Researcher: The target is cytidine deaminase from Natrialba: MTDPNDDLLEAAREIQSAAHVPYSEYRVGAAIETESGEVFVGCNIENANFSNSLHAEEVAIAEAVKNGHREFVRIAVSSGRRDGVTPCGMCRQTLSEFCKPDLEVICDEGESEEPSVYTLGELLPDTISQETLE

The starting nanobody, numbered sequentially along its chain, is: EVQLAESGGGLVEPGGSLRLSCAASGRAANALRKGWGRQAPGKQRELVATILLFGRAEYVDSVKGRFTISRDNAKNTVYLQMNSLKPEDTAVYYCNAVTYGRGSEEYDSWGQGTQVTVSS

Backbone model:
């Protein structure tokens, strides 16, 4: 039996090679899986003004939304330079616009390590979560 | 809705080659894992080859080195190149797509099948 988390993470790793990162060479890939089982991928696109750069997670969800999807079950994120990358605060907020707190967030720890798996709710800040979860 | 349409089957002599194609539509078009299975007369269907979105492939031992699975994501098509065919490869070949639900529940979808017959 294959592990869907490992398969999705592989897609996130592979799409990194398409990243446009001439300034930092910091490649990030993301793969998001819809409730219907369809997968959409994204990679980061750097700008010389870094505040205008596009994040891999946002590119992935934008592609899914463009194709009519609003319900998601998993997202995988991988960086070629940094172990344990999680979505940044801005990306978590974008994900929360479309995704329930139970969205699985699969983070690459390196090819020889098991990935870290969180829920989106776990990555949201503060202790009020039981009251506002779901 | 899931649709998988196979083509390319036929009659071939031992040692020959065939190339199977599978057009995927609906949910199957963007499925993360696709593949081919086969069912010989009187046997259960078995997966023969699988392929992930970006091309990593896995094969059963009986076909390694003879069969090659590939996918063209722009055309939503999966191929199985079958070389050095043997009478034991005679079967109906089915295209497969795998999707997952919440909690990693696995769902398989299968096409209608295409007959491959290897005989002298």
């Amino acid at each position: 039996m294959t592990d869907p988390n490992d398969d999705l993470l592989e897609a996130a790793r592979e799409i990194q090679s398409a990243a446009h990162v001439p300034y930092s060479e910091y490649r990030v890939g993301a793969a998001i899986e819809t409730e219907s089982g369809e997968v959409f991928v994204g990679c980061n696109i750097e700008n010389a003004n870094f505040s205008n750069s596009l994040h891999a997670e946002e590119v992935a969800i934008a592609e899914a939304v463009k194709n009519g999807h609003r319900e998601f079950v998993r997202i995988a994120v991988s960086s070629g330079r940094r172990d344990g990358v999680t979505p940044c605060g801005m990306c978590r907020q974008t994900l929360s616009e479309f995704c329930k707190p139970d969205l699985e967030v699969i983070c690459d720890e390196g090819e020889s390590e098991e990935p870290s798996v969180y829920t989106l709710g776990e990555l949201l800040p503060d202790t009020i979560s039981q009251e506002t979860l779901e | 809705e899931v649709q998988l349409a196979e083509s390319g089957g036929g009659l071939v002599e031992p040692g020959g080659s065939l190339r199977l194609s599978c057009a995927a539509s609906g949910r199957a078009a963007n499925a993360l894992r696709k593949g081919w299975g086969r069912q010989a007369p009187g046997k259960q269907r078995e997966l023969v080859a699988t392929i992930l979105l970006f091309g990593r492939a896995e094969y059963v031992d009986s076909v390694k080195g003879r069969f090659t699975i590939s996918r063209d994501n722009a055309k939503n098509t999966v191929y199985l190149q079958m070389n050095s065919l043997k009478p034991e490869d005679t079967a109906v070949y089915y295209c497969n797509a795998v999707t997952y639900g919440r909690g990693s529940e696995e769902y398989d979808s299968w096409g209608q099948g295409t007959q491959v017959t290897v005989s002298s």

Modeller: Every structure and binding outcome here comes from prediction rather than measurement.

Researcher: Is the nanobody's Tyr100 to Leu mutant predicted to bind less well than the starting baseline?

Modeller: Yes, less well, so Tyr100 stays. This CDR3 residue hydrogen-bonds to target Thr2 and rests against Pro4. Leucine gives no reliable pose. It lacks both the hydroxyl and the aromatic ring, and either loss could matter.

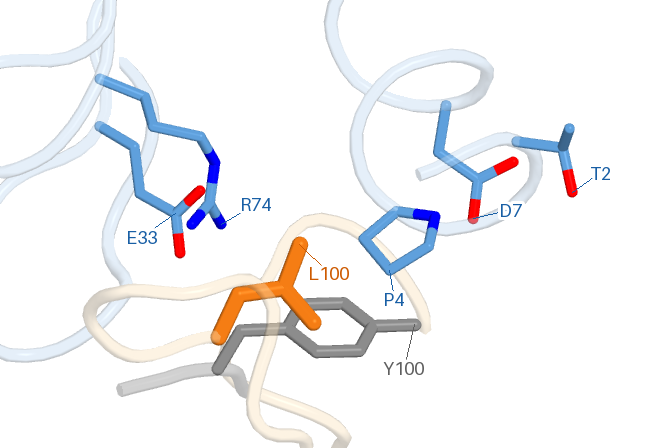
Tyr100 to Leu near target Thr2 and Pro4, with the old side chain gray, the new one orange and target residues blue. Here and below, any dashes link polar atoms that lie close in one sampled model; the text goes by what most predictions agree on, which may be fewer bonds.

Researcher: How should Arg102 to Lys rank against the baseline?

Modeller: Level in predicted binding, so it is not adopted. In CDR3, Arg102 forms salt bridges with target Glu35 and Asp102 and touches Val73, but lies near the target's positive Lys100. Lysine keeps only the Asp102 and Val73 contacts. Shedding a repulsion may offset the lost bridge.

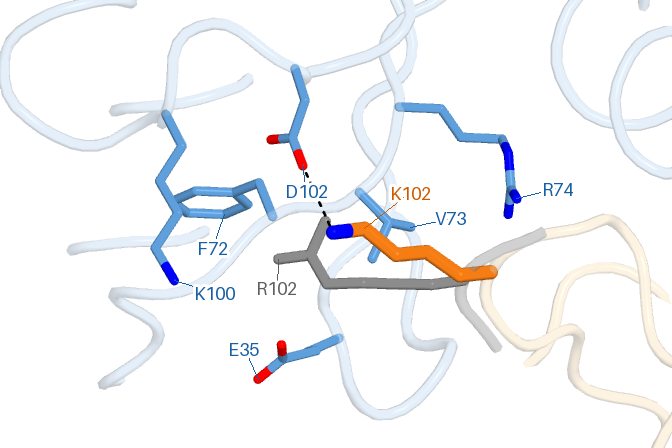
Arg102 to Lys near target Glu35, Val73, Lys100 and Asp102.

Researcher: True or false: Gly101 to Ala weakens predicted binding.

Modeller: True, and glycine remains. Gly101 in CDR3 makes a backbone hydrogen bond with target Arg74, whereas the mutant cannot be placed with confidence. Glycine allows backbone angles that alanine disfavors, so the loop may need that freedom.

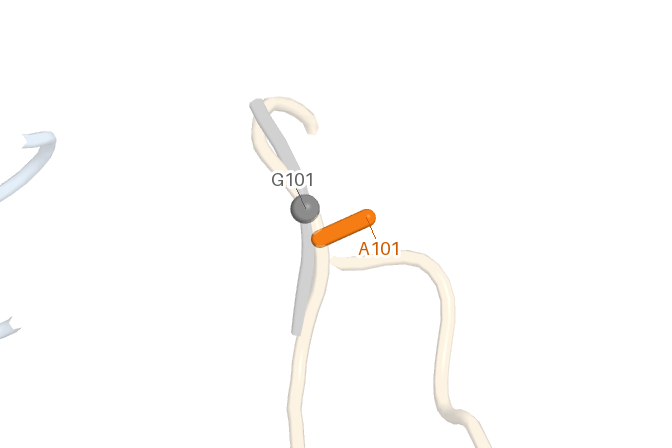
Gly101 to Ala, with no target residue close enough to draw.

Researcher: Is the Tyr100 to Phe mutant expected to bind less well?

Modeller: No, about as well, and the baseline keeps tyrosine. Phenylalanine loses the hydrogen bond to target Thr2 but still covers Pro4, while nanobody Ser104 gains a hydrogen bond to target Arg74. Given the leucine result, an aromatic ring against proline seems more important than the hydroxyl.

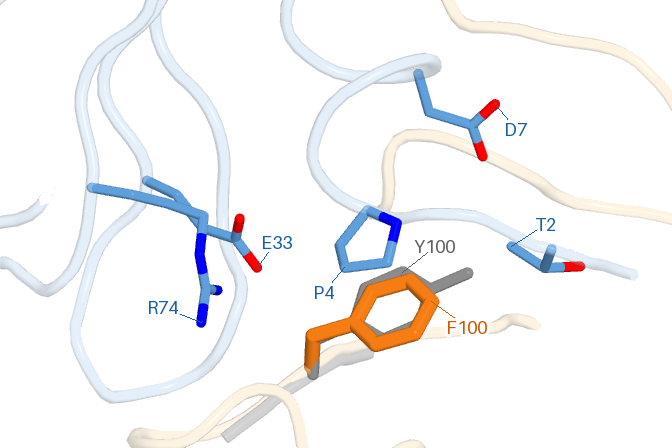
Tyr100 to Phe near target Thr2, Pro4 and Arg74.

Researcher: Where does Thr99 to Arg rank?

Modeller: Above the baseline in predicted binding, so it is carried forward. Thr99 in CDR3 lies against target Gly37. Arginine preserves that contact and adds a hydrogen bond to the backbone of target Ser36. Its length probably brings a donor within reach of the target loop.

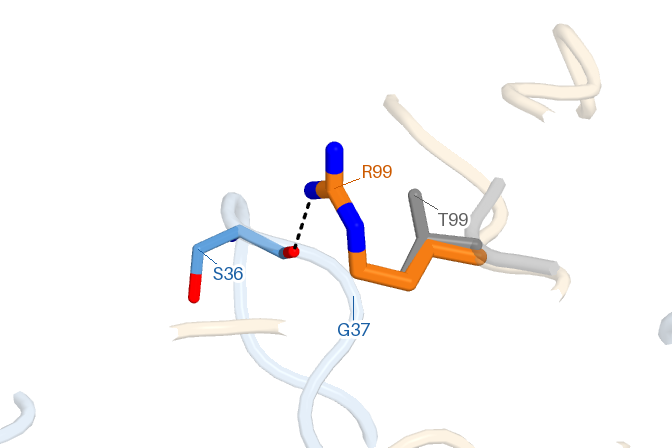
Thr99 to Arg beside target Ser36 and Gly37.

Researcher: True or false: the Asn30 to Glu mutant is modelled to bind less tightly.

Modeller: True, far less tightly, so Asn30 stays. This CDR1 residue packs against and hydrogen-bonds to target Glu38, while its backbone pairs with that of Val39 in the same target strand. Glutamate yields no dependable pose. A longer, negative side chain beside Glu38 would plausibly be repelled and disturb that pairing.

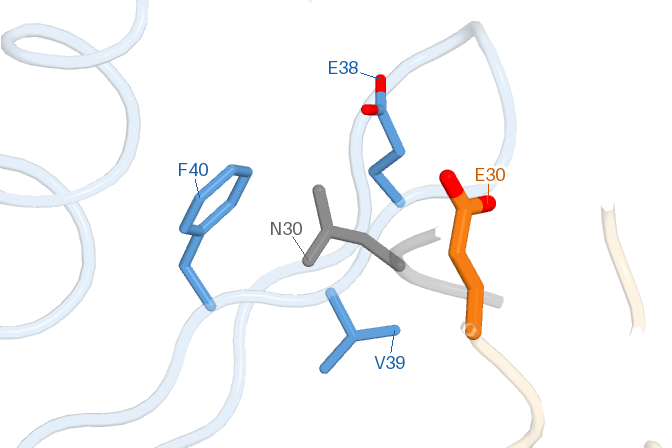
Asn30 to Glu beside target Glu38, Val39 and Phe40.

Researcher: Does combining Asn30 to Gln with Phe54 to Tyr weaken predicted binding?

Modeller: Yes, greatly, and neither is kept. Asn30 normally holds the target strand, while Phe54 in CDR2 sits on target Ala11, Glu14, Ile15 and Val41. No convincing complex emerges for the mutant. Glutamine's extra length or tyrosine's hydroxyl could interfere, but this pair cannot separate them.

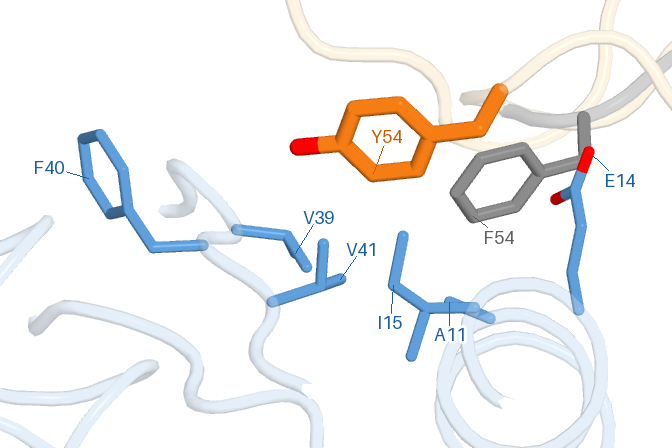
Phe54 to Tyr near target Ala11, Glu14, Ile15 and Val41.

Researcher: How does Gly103 to Arg compare with the baseline?

Modeller: About level in computed binding, so glycine stays. Either residue at this CDR3 position only grazes target Arg74. The added charge finds no partner, which suggests a peripheral site.

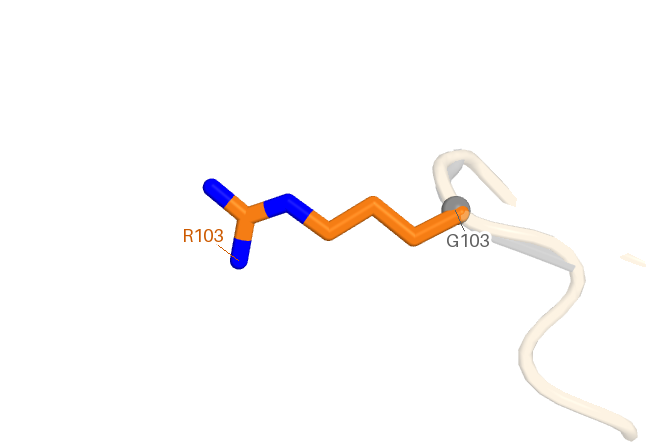
Gly103 to Arg, with no target residue near enough to show.

Researcher: True or false: Arg33 to Tyr lowers predicted affinity.

Modeller: True, so arginine is retained. Arg33 in CDR1 forms a salt bridge with Asp7 on a target helix. Tyrosine instead hydrogen-bonds to Asp7 and leans against it. Nanobody Arg56 picks up a salt bridge to that aspartate, but nanobody Asn30 loses its hydrogen bond to target Glu38. The new contacts apparently do not repay the losses.

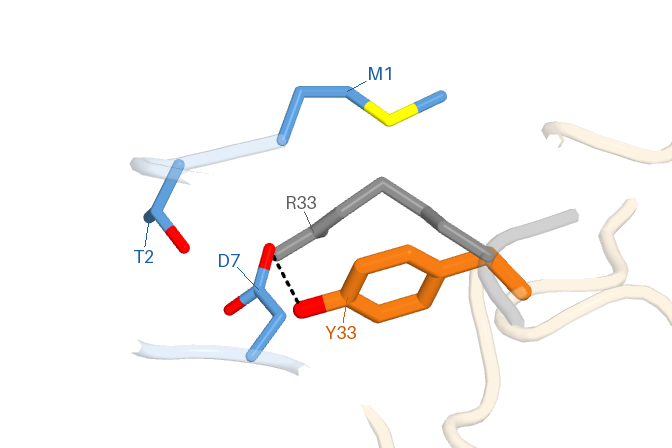
Arg33 to Tyr near target Met1, Thr2 and Asp7.

Researcher: Is the mutant with Phe54 to Ser and Tyr100 to Asn predicted to bind less well?

Modeller: Yes, far less well, and the baseline stands. Smaller polar groups replace both the ring against the target's helix and Val41 and the ring against its Pro4, leaving no trustworthy pose. Lost packing is a likely cause, though each substitution's share is unknown.

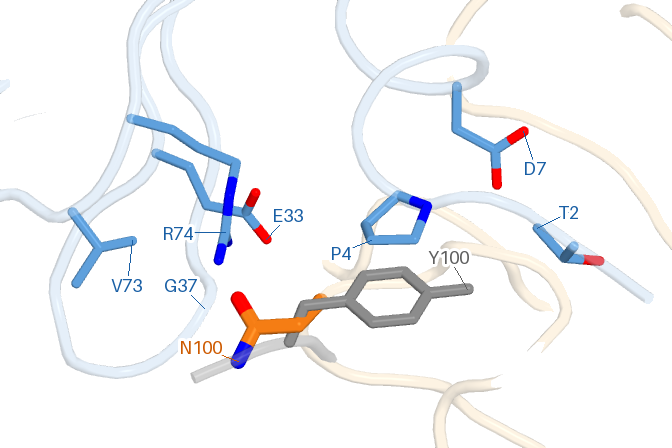
Tyr100 to Asn, laid onto the earlier design's pose, near target Thr2 and Pro4.

Researcher: How should Arg99 to Gln rank?

Modeller: Below the baseline in predicted binding, so Arg99 remains. Glutamine still hydrogen-bonds to the backbone of target Ser36 but no longer packs against Gly37. Threonine offers only the packing, so arginine's advantage seems to lie in providing both.

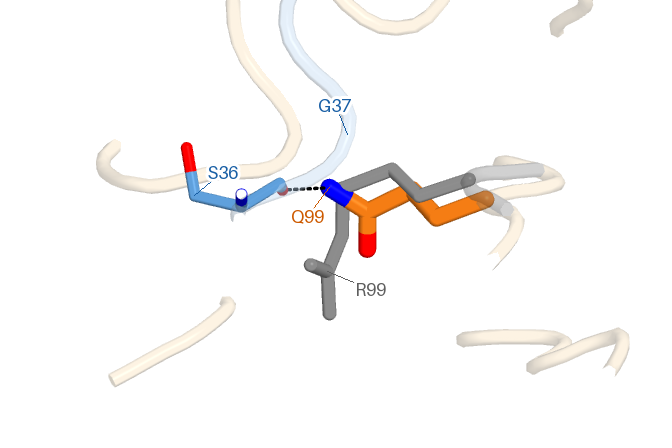
Arg99 to Gln beside target Ser36 and Gly37.

Researcher: True or false: Leu53 to Val together with Phe54 to Tyr loosens binding.

Modeller: False; predicted binding is tighter, and both CDR2 substitutions enter the baseline. Leu53 brushes target Ala11, Val39 and Val41, while the smaller valine brushes only Val39. Tyr54 covers target Ala11, Glu14, Ile15 and Val41, just as phenylalanine does. These contacts do not explain the gain, and neither substitution can take sole credit. Since tyrosine is accommodated here, Asn30 to Gln becomes the likelier problem in the earlier pair.

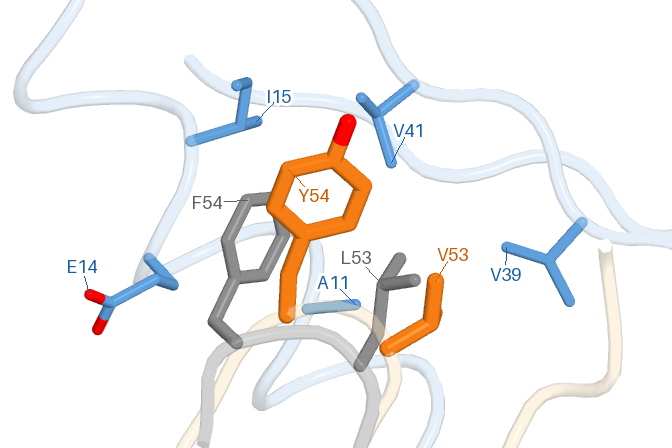
Leu53 to Val and Phe54 to Tyr near target Ala11, Glu14, Ile15, Val39 and Val41.

Researcher: Is the Leu32 to Tyr mutant expected to bind less well?

Modeller: Yes, by a wide margin, so leucine stays. Leu32 in CDR1 nestles between Asp7 and Leu8 of the target helix and Val39 of the target strand. With tyrosine, the nanobody has no reliable placement. The space is probably too tight for a large ring with a polar tip.

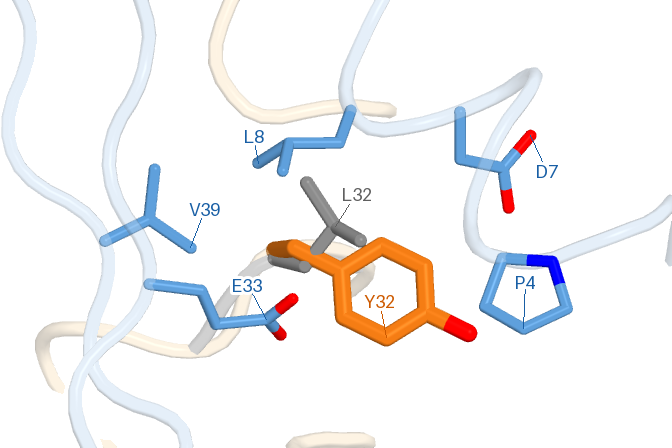
Leu32 to Tyr, laid onto the earlier design's pose, near target Asp7, Leu8 and Val39.

Researcher: Where does the nanobody's Ser104 to Lys substitution rank?

Modeller: Above the baseline in predicted binding, and it is adopted. This CDR3 serine hardly reaches target Pro4 and Arg74. Lysine packs against both and forms a salt bridge with the target's Glu104. Its long hydrocarbon stem appears to fill a gap while delivering a positive charge to the acid.

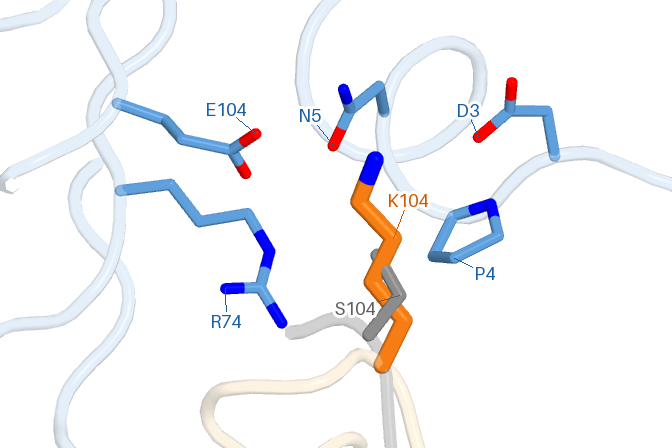
Ser104 to Lys near target Pro4, Arg74 and Glu104.

Researcher: True or false: the Leu32 to Ile mutant binds less tightly.

Modeller: False; predicted binding is roughly equal, and the baseline keeps leucine. Isoleucine meets the same target residues, Asp7, Leu8 and Val39. Elsewhere, nanobody Asn30 gains a hydrogen bond to target Glu38, absent in the current baseline, and nanobody Tyr54 loses its packing against target Glu14. Set beside the tyrosine result, this suggests that size and hydrophobicity matter more than branching.

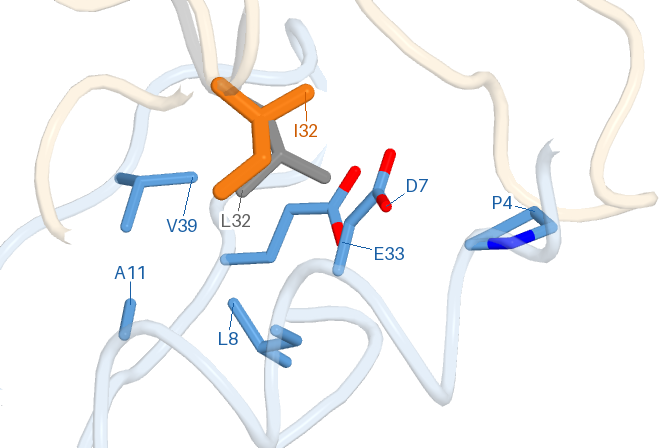
Leu32 to Ile near target Asp7, Leu8 and Val39.

Researcher: Is the Arg99 to Lys mutant predicted to bind less well?

Modeller: Yes, so arginine stays. Lysine keeps the contact with target Gly37 but misses the hydrogen bond to the Ser36 backbone. Positive charge alone seems insufficient. Arginine's flat tip, with several donors, may be what lets it make both contacts, where threonine, glutamine and lysine each fall short.

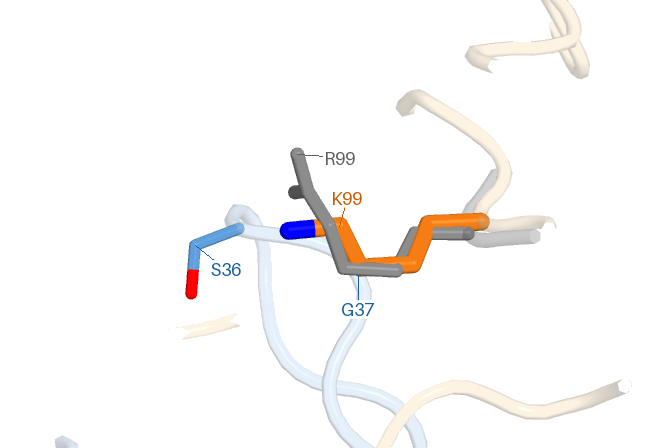
Arg99 to Lys beside target Ser36 and Gly37.

Researcher: Which design is best overall?

Modeller: The one carrying Leu53 to Val, Phe54 to Tyr, Thr99 to Arg and Ser104 to Lys. It is predicted to bind far better than the start, with a confidently modelled interface.

Its sequence is: EVQLAESGGGLVEPGGSLRLSCAASGRAANALRKGWGRQAPGKQRELVATILVYGRAEYVDSVKGRFTISRDNAKNTVYLQMNSLKPEDTAVYYCNAVRYGRGKEEYDSWGQGTQVTVSS

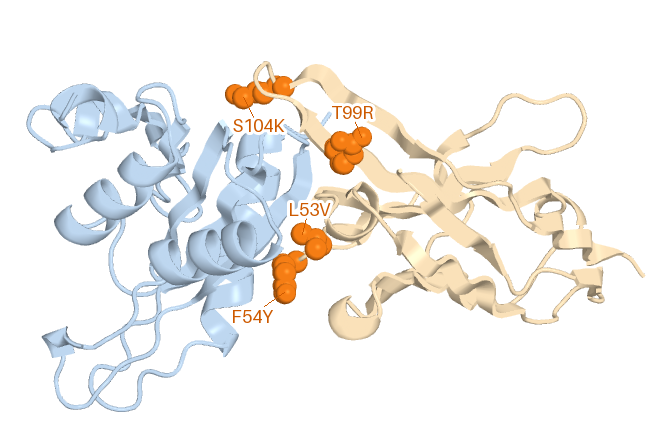
The whole final complex, with the target pale blue, the nanobody pale orange and side chains that differ from the start as orange spheres.

Researcher: What does this target want from a binder?

Modeller: Along the target's helix and neighboring strand, the predictions favor leucine or isoleucine at nanobody position 32 and an aromatic ring at 54, best as Tyr54 paired with Val53. Nanobody Asn30 pairs with the target backbone at Val39, while Arg33 and Arg56 supply positive charge for the target's Asp7 and Glu10 patch.

In CDR3, they favor Arg99 against target Ser36 and Gly37, tyrosine or phenylalanine at 100 over target Pro4, and glycine at 101 beside target Arg74. Arginine or lysine at 102 suits target Asp102, and lysine at 104 reaches target Glu104.

They argue most strongly against glutamate at nanobody position 30, tyrosine at 32, and exchanging the rings at 54 and 100 together for small polar groups. Glutamine at 30 is suspect too. They also disfavor leucine at 100, alanine at 101, tyrosine at 33, and side chains at 99 that give up either the packing or the hydrogen bond to the target's backbone.